Q: What chemical problem does this site on the YdhG-like domain-containing protein from Bacteroidota pose?

A: Its strands and loops mix aromatic and aliphatic side chains with polar groups and lysines. A binder has to cover the greasy parts while giving the polar ones suitable partners. Every structure and change in binding discussed here comes from a prediction, not a measurement.

Q: The target sequence is: MAKTDFRDIDAYHSSFSGEPLNRMQAIRELVHRVAPEAQEVISYQIPAFKIGKQFFIYYSGFKQHLSLSHPWSEALLQAFEPELKNLKVSKAAIQFPHDQPLPLDFIERLLQFRKQEVAEKS

The starting binder, our first parent sequence, is: GEEEEAAEDIEESILELIIILEERYDDSGNKNVDKILKMLKKLLKLARKKKKGAKKVIAQLIKEIKKIFKEYEGDDPIAIILKAILKKLKKIQ

Backbone model:
């Protein structure tokens, strides 16, 4: 399968199975619930969502983890320090290992925070 | 295994660099940023396909960034992000 030619999120998901796929389906559904106005795109050959012209969030599947990606603001990192301290976090990615429960309540709050950030910059 | 995890870590590192650079600087109109973005996107494709040439592109990218530094003052926002990119590239080289 050509990893570089995904037309949409359905095509991207079709290259996965099992728990990585299930988790990405949950993230996709959660993004639509938090931000029903967001538009699906493929960017850098991974799933992404835009609100207007701004990128809201990216996600990507790996063998051992799911990643959420965006250049995280300092405010976001500070607001979620308790949740993030036990996760692998970088300047633009947060990793959610497949061998741990997917913390959908935390991810929902993080997405709500991002949605507010997008609104403030629009 | 360990080899696959290391390859995915490299892939994710490159992806992070692209996302940061694109979000903060793509619409700047800066030709040096455009060049670095194109090279990072090429590197991402090579890393995903596990093709030969990734190390060569990393070396070329390091060389190009060092050359570009000469065009900027050290406190220029572009120079600051290029230094961060250079540091990450050397770590995965």
């Amino acid at each position: 399968m050509a990893k570089t030619d995904f037309r949409d999120i359905d095509a991207y998901h079709s290259s996965f199975s099992g728990e990585p796929l299930n988790r990405m389906q949950a993230i996709r559904e959660l993004v639509h619930r938090v931000a029903p106005e967001a538009q699906e795109v493929i960017s850098y050959q991974i799933p992404a969502f835009k609100i207007g012209k701004q990128f809201f969030i990216y996600y990507s599947g790996f063998k051992q983890h799911l990643s959420l990606s965006h250049p995280w603001s300092e405010a976001l990192l500070q607001a979620f320090e308790p949740e993030l301290k036990n996760l692998k976090v970088s300047k633009a990615a947060i990793q959610f290992p497949h061998d741990q429960p997917l913390p959908l309540d935390f991810i929902e709050r993080l997405l709500q925070f991002r949605k507010q950030e997008v609104a403030e910059k629009s | 295994g360990e080899e696959e995890e290391a390859a995915e870590d490299i892939e994710e590192s490159i992806l992070e660099l692209i996302i940061i650079l694109e979000e903060r600087y793509d619409d700047s109109g800066n030709k040096n940023v455009d060049k670095i973005l194109k090279m990072l996107k090429k590197l991402l494709k090579l890393a995903r396909k596990k093709k030969k040439g990734a190390k060569k592109v990393i070396a070329q990218l390091i060389k190009e960034i060092k050359k570009i530094f000469k065009e900027y003052e050290g406190d220029d926002p572009i120079a600051i992000i290029l230094k961060a990119i250079l540091k990450k590239l050397k770590k995965i080289q």

How do they fit together?

A: The binder's first helix lies across the site, from the target's Phe62 and Lys63 to its Tyr44 and Pro71. The second helix reaches the target's Thr4, Tyr44 and Gln45. All substitutions are in the binder.

Q: Does Glu5→Gln undermine what the parent sequence does well?

A: No, it is predicted to keep pace, and the parent stays. Either side chain at this first-helix position only grazes the target's Gln64, so the charge seems to matter little.

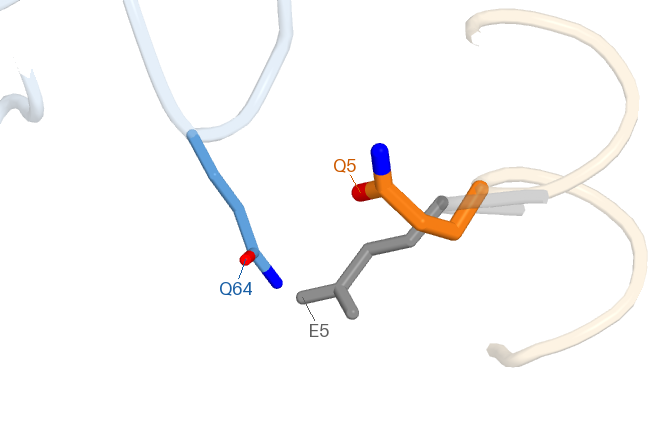
Glu5→Gln beside the target's Gln64, with the old side chain gray, the new one orange and target residues blue. Throughout, dashed lines are the polar contacts of just the one model drawn; the text follows the consensus of the predictions, so the two can differ.

Q: Claim: a design with Glu12→Asp, Ile19→Met, Ile20→Ala and Arg48→Ile binds about as well as the parent sequence. True or false?

A: False; predicted binding is far worse, and it is dropped. In the parent, Glu12 hydrogen-bonds to the target's His65, Ser67 and Gln95. Ile19 rests on the target's Tyr58 and Pro71, Ile20 on its Pro71 and Ala92, and Arg48 bonds to its Tyr44 backbone. The variant has no reliable placement, so no single substitution can be blamed.

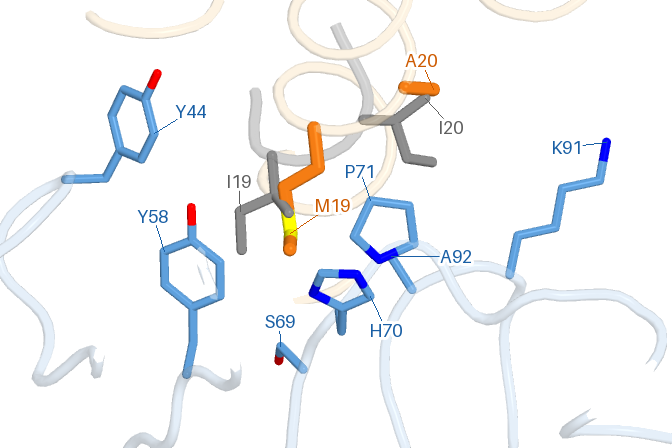
Ile19→Met and Ile20→Ala, with the target's Tyr58, Pro71 and Ala92.

Q: Is a design with Glu8→Met and Arg48→Ser worth synthesizing for tighter binding?

A: No, it is expected to bind far worse, so the parent stays. Glu8 lies against the target's Phe62 and Lys63 and hydrogen-bonds to the latter's backbone. Methionine cannot readily replace that bond, and serine lacks arginine's reach toward the target's Tyr44 and Gln45. Either might contribute, but the variant's position is too uncertain to tell.

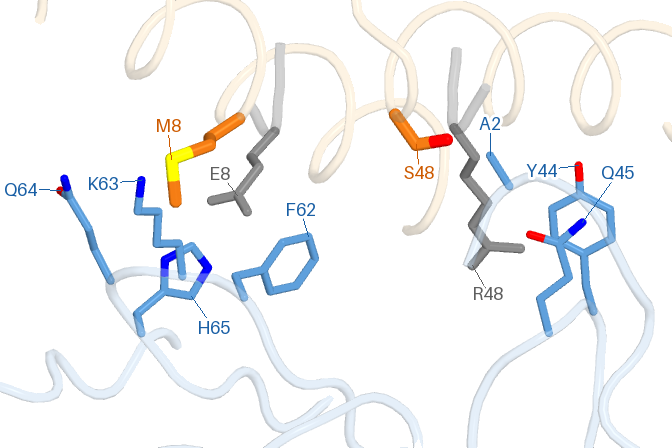
Glu8→Met and Arg48→Ser, with the target's Tyr44, Gln45, Phe62 and Lys63.

Q: What happens if we go with Glu12→Asp, Ile19→Leu, Arg24→Gln and Arg48→Asp?

A: Predicted binding gets much weaker, and the parent is retained. Arg24 only brushes the target's Pro71, but the other substitutions alter established contacts, and no dependable arrangement emerges. Aspartate at 12 recurs here and may be too short for glutamate's hydrogen bonds, though it is never tested alone.

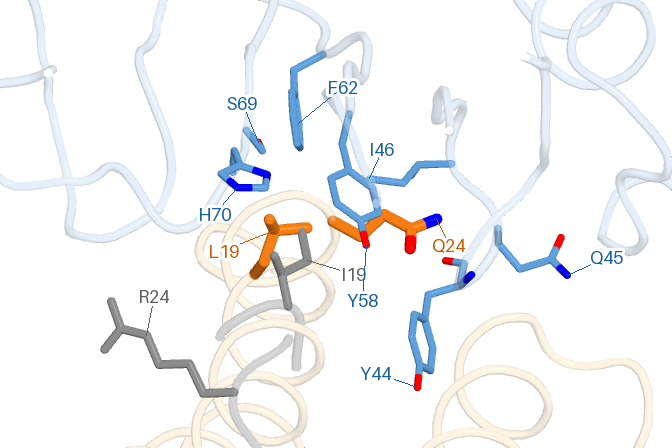
Ile19→Leu and Arg24→Gln, with the target's Tyr44, Tyr58 and His70.

Q: Do Glu4→Asp and Ile20→His undermine the parent sequence?

A: Yes, predicted binding falls, and they are set aside. Asp4 preserves the salt bridge to the target's Lys63. His20 merely skims the target's Pro71 and Lys91, whereas isoleucine sits against Pro71 and Ala92. The binder's Arg48 gains a bond to the target's Gln45 backbone. Lost packing may contribute, but the paired substitutions leave the cause open.

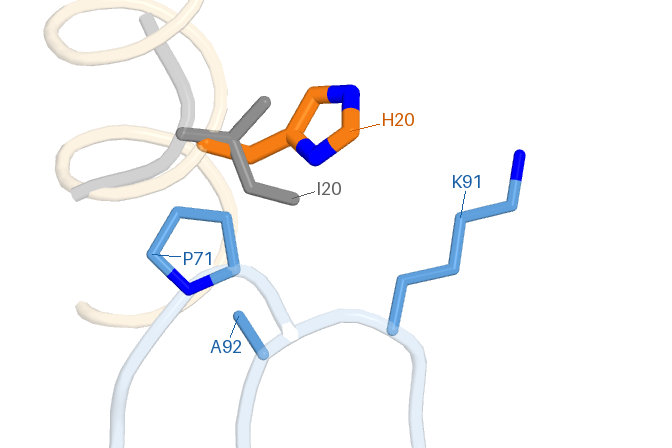
Ile20→His, with the target's Pro71, Lys91 and Ala92.

Q: Claim: the design with Glu16→Gln and Ile18→Leu matches the parent sequence. True or false?

A: False; it is predicted to bind better and becomes the parent. Gln16 keeps glutamate's hydrogen bond to the target's Ser90 and its contact with Ala92 and Ala93. Leu18, like isoleucine, leans on the target's Tyr44, and the binder's Ile19 gains contact with the target's His70. A neutral amide may suit the alanines better, or leucine may fit the helix better; neither is isolated.

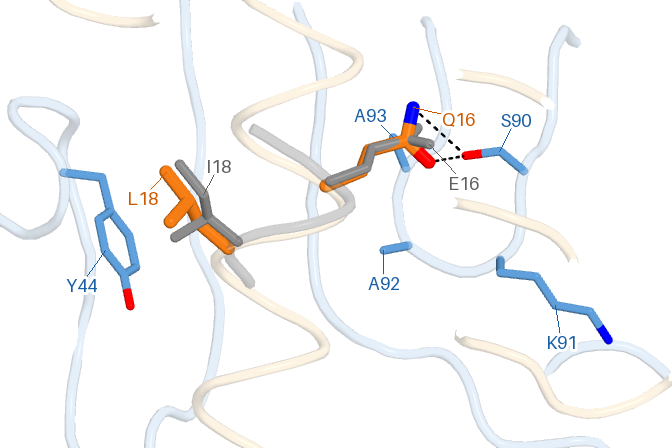
Glu16→Gln and Ile18→Leu, with the target's Tyr44, Ser90, Ala92 and Ala93.

Q: Is Glu22→Arg worth making?

A: Yes, likely so: predicted binding improves, and this is the new parent. Glu22, on the first helix, hydrogen-bonds to the target's Tyr44 and lies against it and Phe55. Arginine keeps those contacts and adds hydrogen bonds to the target's Ser43 and Tyr58, while the binder's Arg48 picks up the target's Gln45 backbone. The gain plausibly comes from a long side chain that can lie along aromatic rings while donating hydrogen bonds in several directions.

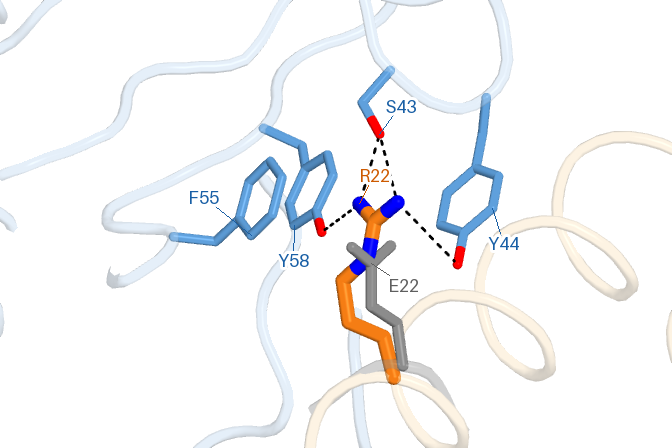
Glu22→Arg, with the target's Ser43, Tyr44, Phe55 and Tyr58.

Q: What happens with Lys49→Asn and Lys51→Glu?

A: Predicted binding is roughly unchanged, so neither is kept. Lys49, on the second helix, rests on the target's Thr4; the shorter asparagine only grazes Lys3 and Thr4. Loop position 51 has no lasting target contact with either charge. The binder's Lys41 settles against the target's Tyr44, without evident net benefit.

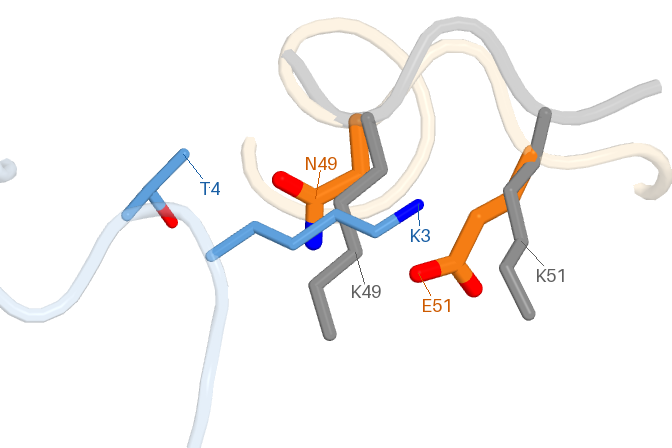
Lys49→Asn and Lys51→Glu, with the target's Lys3 and Thr4.

Q: Do Glu12→Asn and Lys41→Met undermine the parent sequence?

A: Yes, severely in the prediction, and they are dropped. Asn12 still touches the target's Phe62 but loses the hydrogen bonds to His65, Ser67 and Gln95. Met41 lies against the target's Tyr44, which lysine only brushes in the parent. The lost network is the likelier cause: every design that shortens Glu12 fares far worse, although each carries other substitutions.

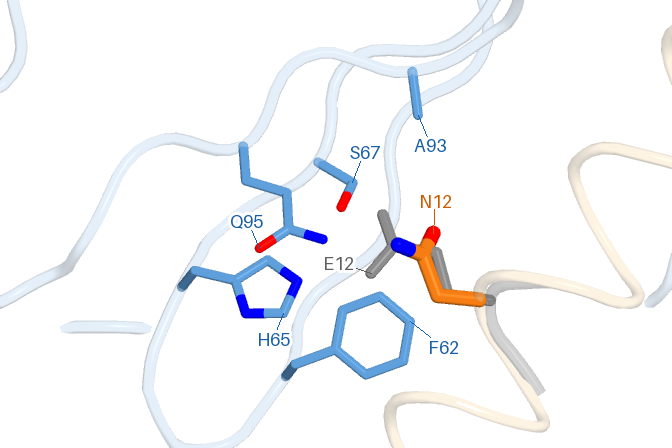
Glu12→Asn, with the target's Phe62, His65, Ser67 and Gln95.

Q: Claim: Arg24→Lys, Leu46→Met, Arg48→Ile and Ile81→Leu together leave binding about the same. True or false?

A: False; predicted binding is better, and all four enter the parent sequence. Ile48 retains contact with the target's Thr4 and Gln45 but gives up arginine's backbone hydrogen bond. Lys24 loses a faint touch on the target's Pro71, and positions 46 and 81 make no persistent target contact. The binder's Leu18 also loses a backbone hydrogen bond to the target's Tyr44. These contacts don't explain the gain, but Ile48 is evidently tolerable here, despite appearing in an earlier, much poorer design.

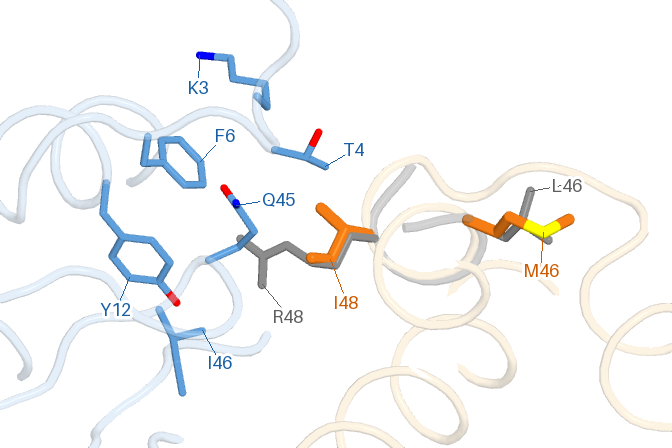
Arg48→Ile and Leu46→Met, with the target's Thr4, Gln45 and Ile46.

Q: Is Ile20→Tyr worth synthesizing?

A: Probably not; predicted binding looks unchanged, and isoleucine stays. It rests on the target's Ala92, while tyrosine just reaches Pro71. That contact appears dispensable in this parent, which cautions against blaming the earlier His20 design's decline on packing alone.

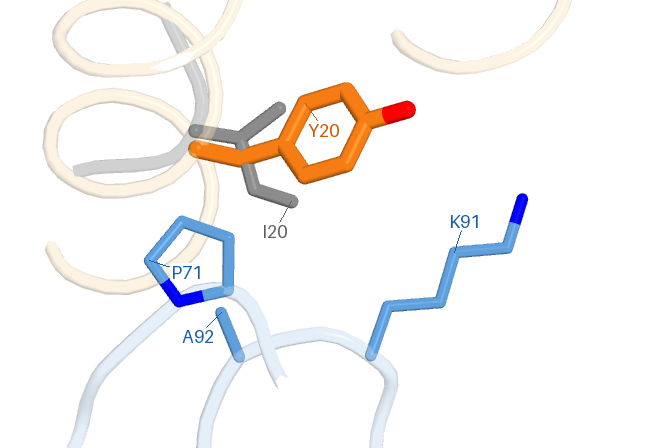
Ile20→Tyr, with the target's Pro71, Lys91 and Ala92.

Q: What happens with Lys49→Asn by itself?

A: Very little, according to the prediction, so lysine stays. Contact with the target's Thr4 gives way to a slight touch on its Lys3, suggesting that this edge of the interface contributes little.

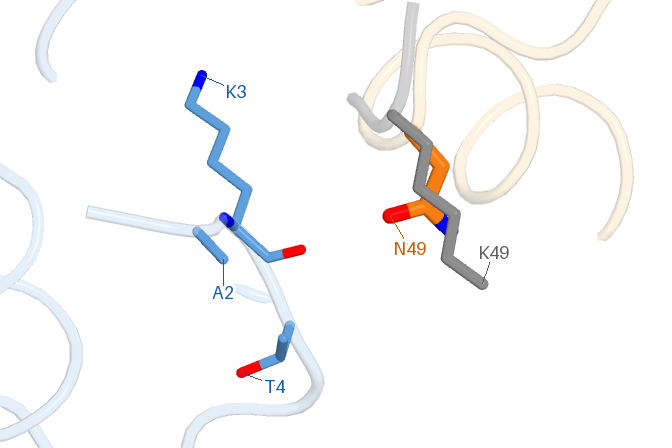
Lys49→Asn, with the target's Ala2, Lys3 and Thr4.

Q: Does Lys49→Asn with Tyr72→Phe undermine the parent sequence?

A: Yes, predicted binding weakens, and the pair is dropped. Asn49 skims the target's Lys3 and Thr4, and the binder's Gln16 gains a bond to the target's Ala92 backbone. Neither ring at loop position 72 holds a target contact. Since Asn49 alone is neutral, suspicion falls on losing the tyrosine hydroxyl, perhaps through an effect on the binder's fold.

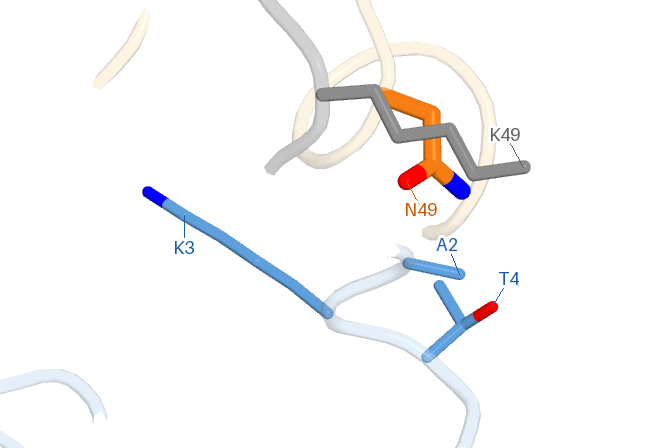
Lys49→Asn from the design with Tyr72→Phe, beside the target's Lys3 and Thr4.

Q: Claim: Lys49→Asn with Pro77→Thr binds about as well as the parent sequence. True or false?

A: False; it is predicted to bind worse and is not kept. Asn49 again only brushes the target's Lys3 and Thr4. Position 77, in the fourth helix, has no stable target contact either way, so the interface offers no explanation. Proline's rigidity may help shape the binder, alone or in combination with Lys49.

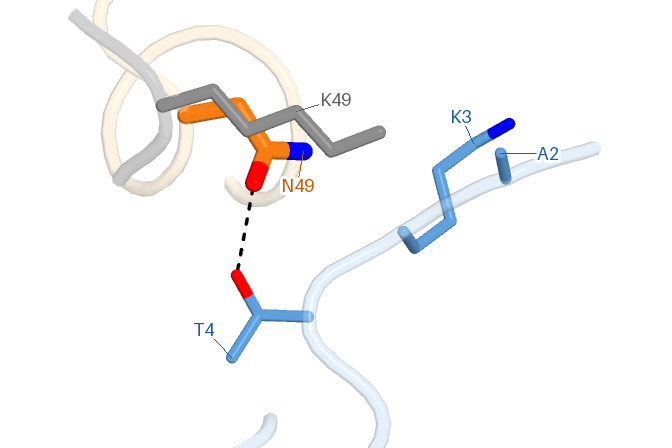
Lys49→Asn from the design with Pro77→Thr, beside the target's Lys3 and Thr4.

Q: Is a design with Leu15→Ile and Ile48→Met worth making?

A: Probably not; expected binding is about level, and the parent stays. Both side chains at 15 cover the target's Ile46. Met48 keeps the target's Gln45 but loses Thr4. The binder's Leu44 gains contact with that Gln45, and its Lys45 forms a salt bridge with the target's Asp5, while its Glu23 leaves the target's His70. These changes may offset one another.

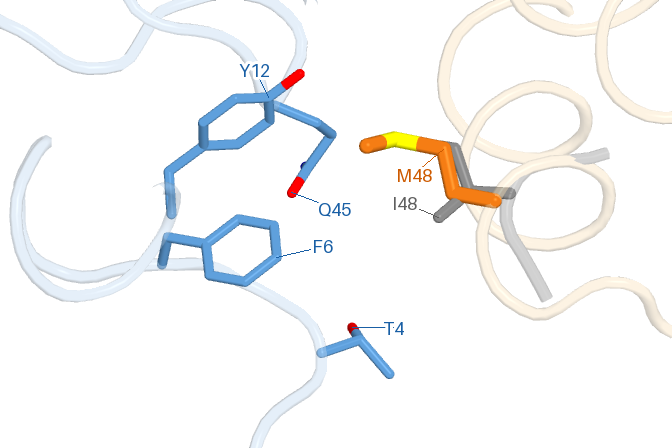
Ile48→Met, with the target's Thr4 and Gln45.

Q: What happens if we go with Glu8→Arg and Glu11→Lys?

A: Predicted binding becomes far weaker, and both are discarded. The glutamates lie against the target's Phe62, with Glu8 also holding Lys63 and its backbone. Neither replacement keeps a steady contact, and the binder shifts on the target. Positive charges near the target's Lys63 may be repelled, and neither can accept a hydrogen bond as glutamate does.

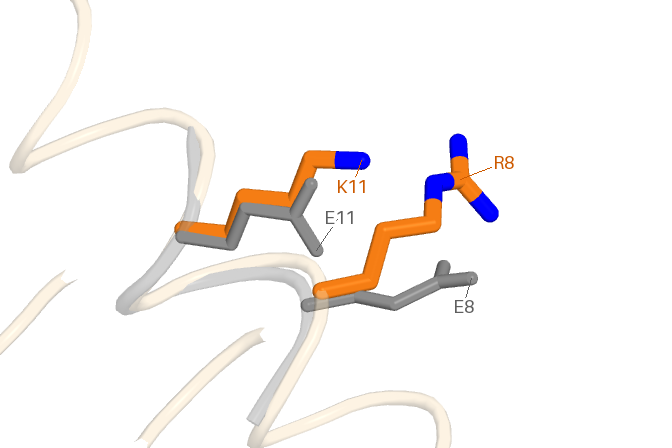
Glu8→Arg and Glu11→Lys, with the parent overlaid on the variant's pose and no target residue near enough to draw.

Q: Does Ser13→Ala undermine the parent sequence?

A: No, it keeps pace in the prediction, and serine stays. Although on the first helix, neither residue engages the target steadily, so the hydroxyl appears unimportant for binding.

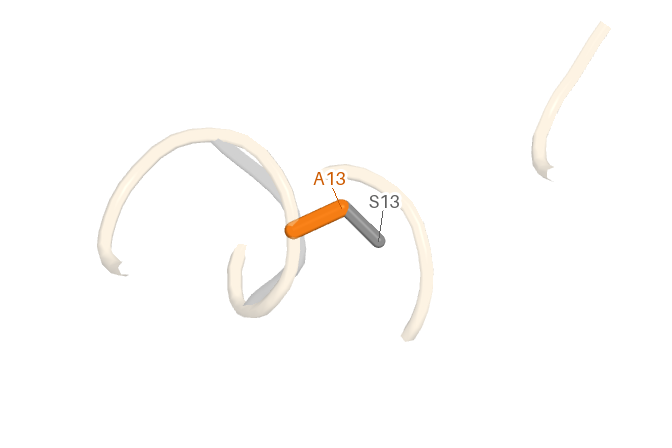
Ser13→Ala, with no target residue close enough to show.

Q: Claim: the Asp9→Glu design and the parent sequence bind about equally. True or false?

A: True, as modelled, so the parent stands. Lengthening this first-helix side chain preserves its charge and creates no lasting target contact.

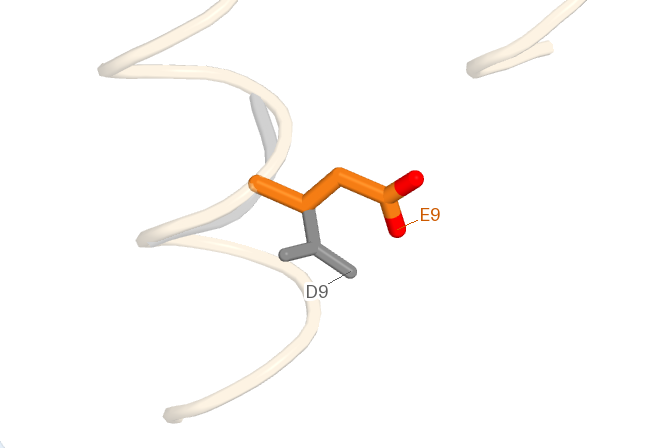
Asp9→Glu, with no target residue within drawing range.

Q: Which design is best overall?

A: The one carrying Glu16→Gln, Ile18→Leu, Glu22→Arg, Arg24→Lys, Leu46→Met, Arg48→Ile and Ile81→Leu. It is predicted to bind far better than the start, with a confidently modelled interface.

Its sequence is: GEEEEAAEDIEESILQLLIILREKYDDSGNKNVDKILKMLKKLLKMAIKKKKGAKKVIAQLIKEIKKIFKEYEGDDPIAILLKAILKKLKKIQ

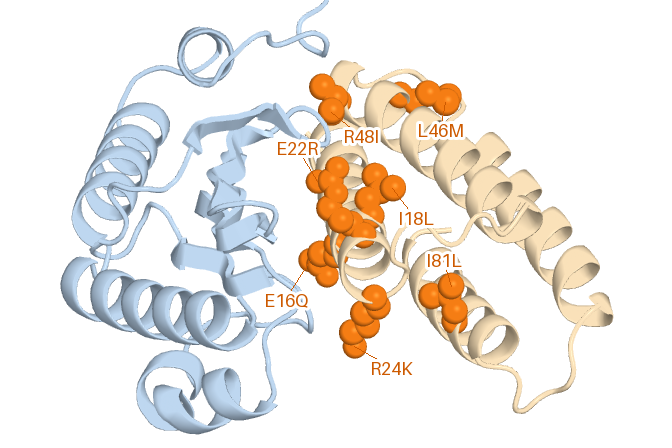
The whole final complex, with the target pale blue, the binder pale orange and side chains that differ from the start as orange spheres.

Q: What does this target want from a binder?

A: The predictions favor a first helix with an acidic end: Glu4 pairing with the target's Lys63, Glu8 and Glu11 against its Phe62, and Glu12 reaching its His65, Ser67 and Gln95. Farther along, they favor aliphatic side chains at binder positions 15, 18 and 19, covering the target's Ile46, Tyr44, Tyr58 and Pro71, with Gln16 bonding to its Ser90. Arginine at 22, linking the target's Ser43, Tyr44 and Tyr58, is the only substitution predicted to help on its own. On the second helix, isoleucine or methionine at 48 suits the target's Gln45, while position 49 is forgiving.

They argue against shortening Glu12, making positions 8 and 11 positive, or replacing the binder's Tyr72 or Pro77, though each warning rests on designs with more than one substitution.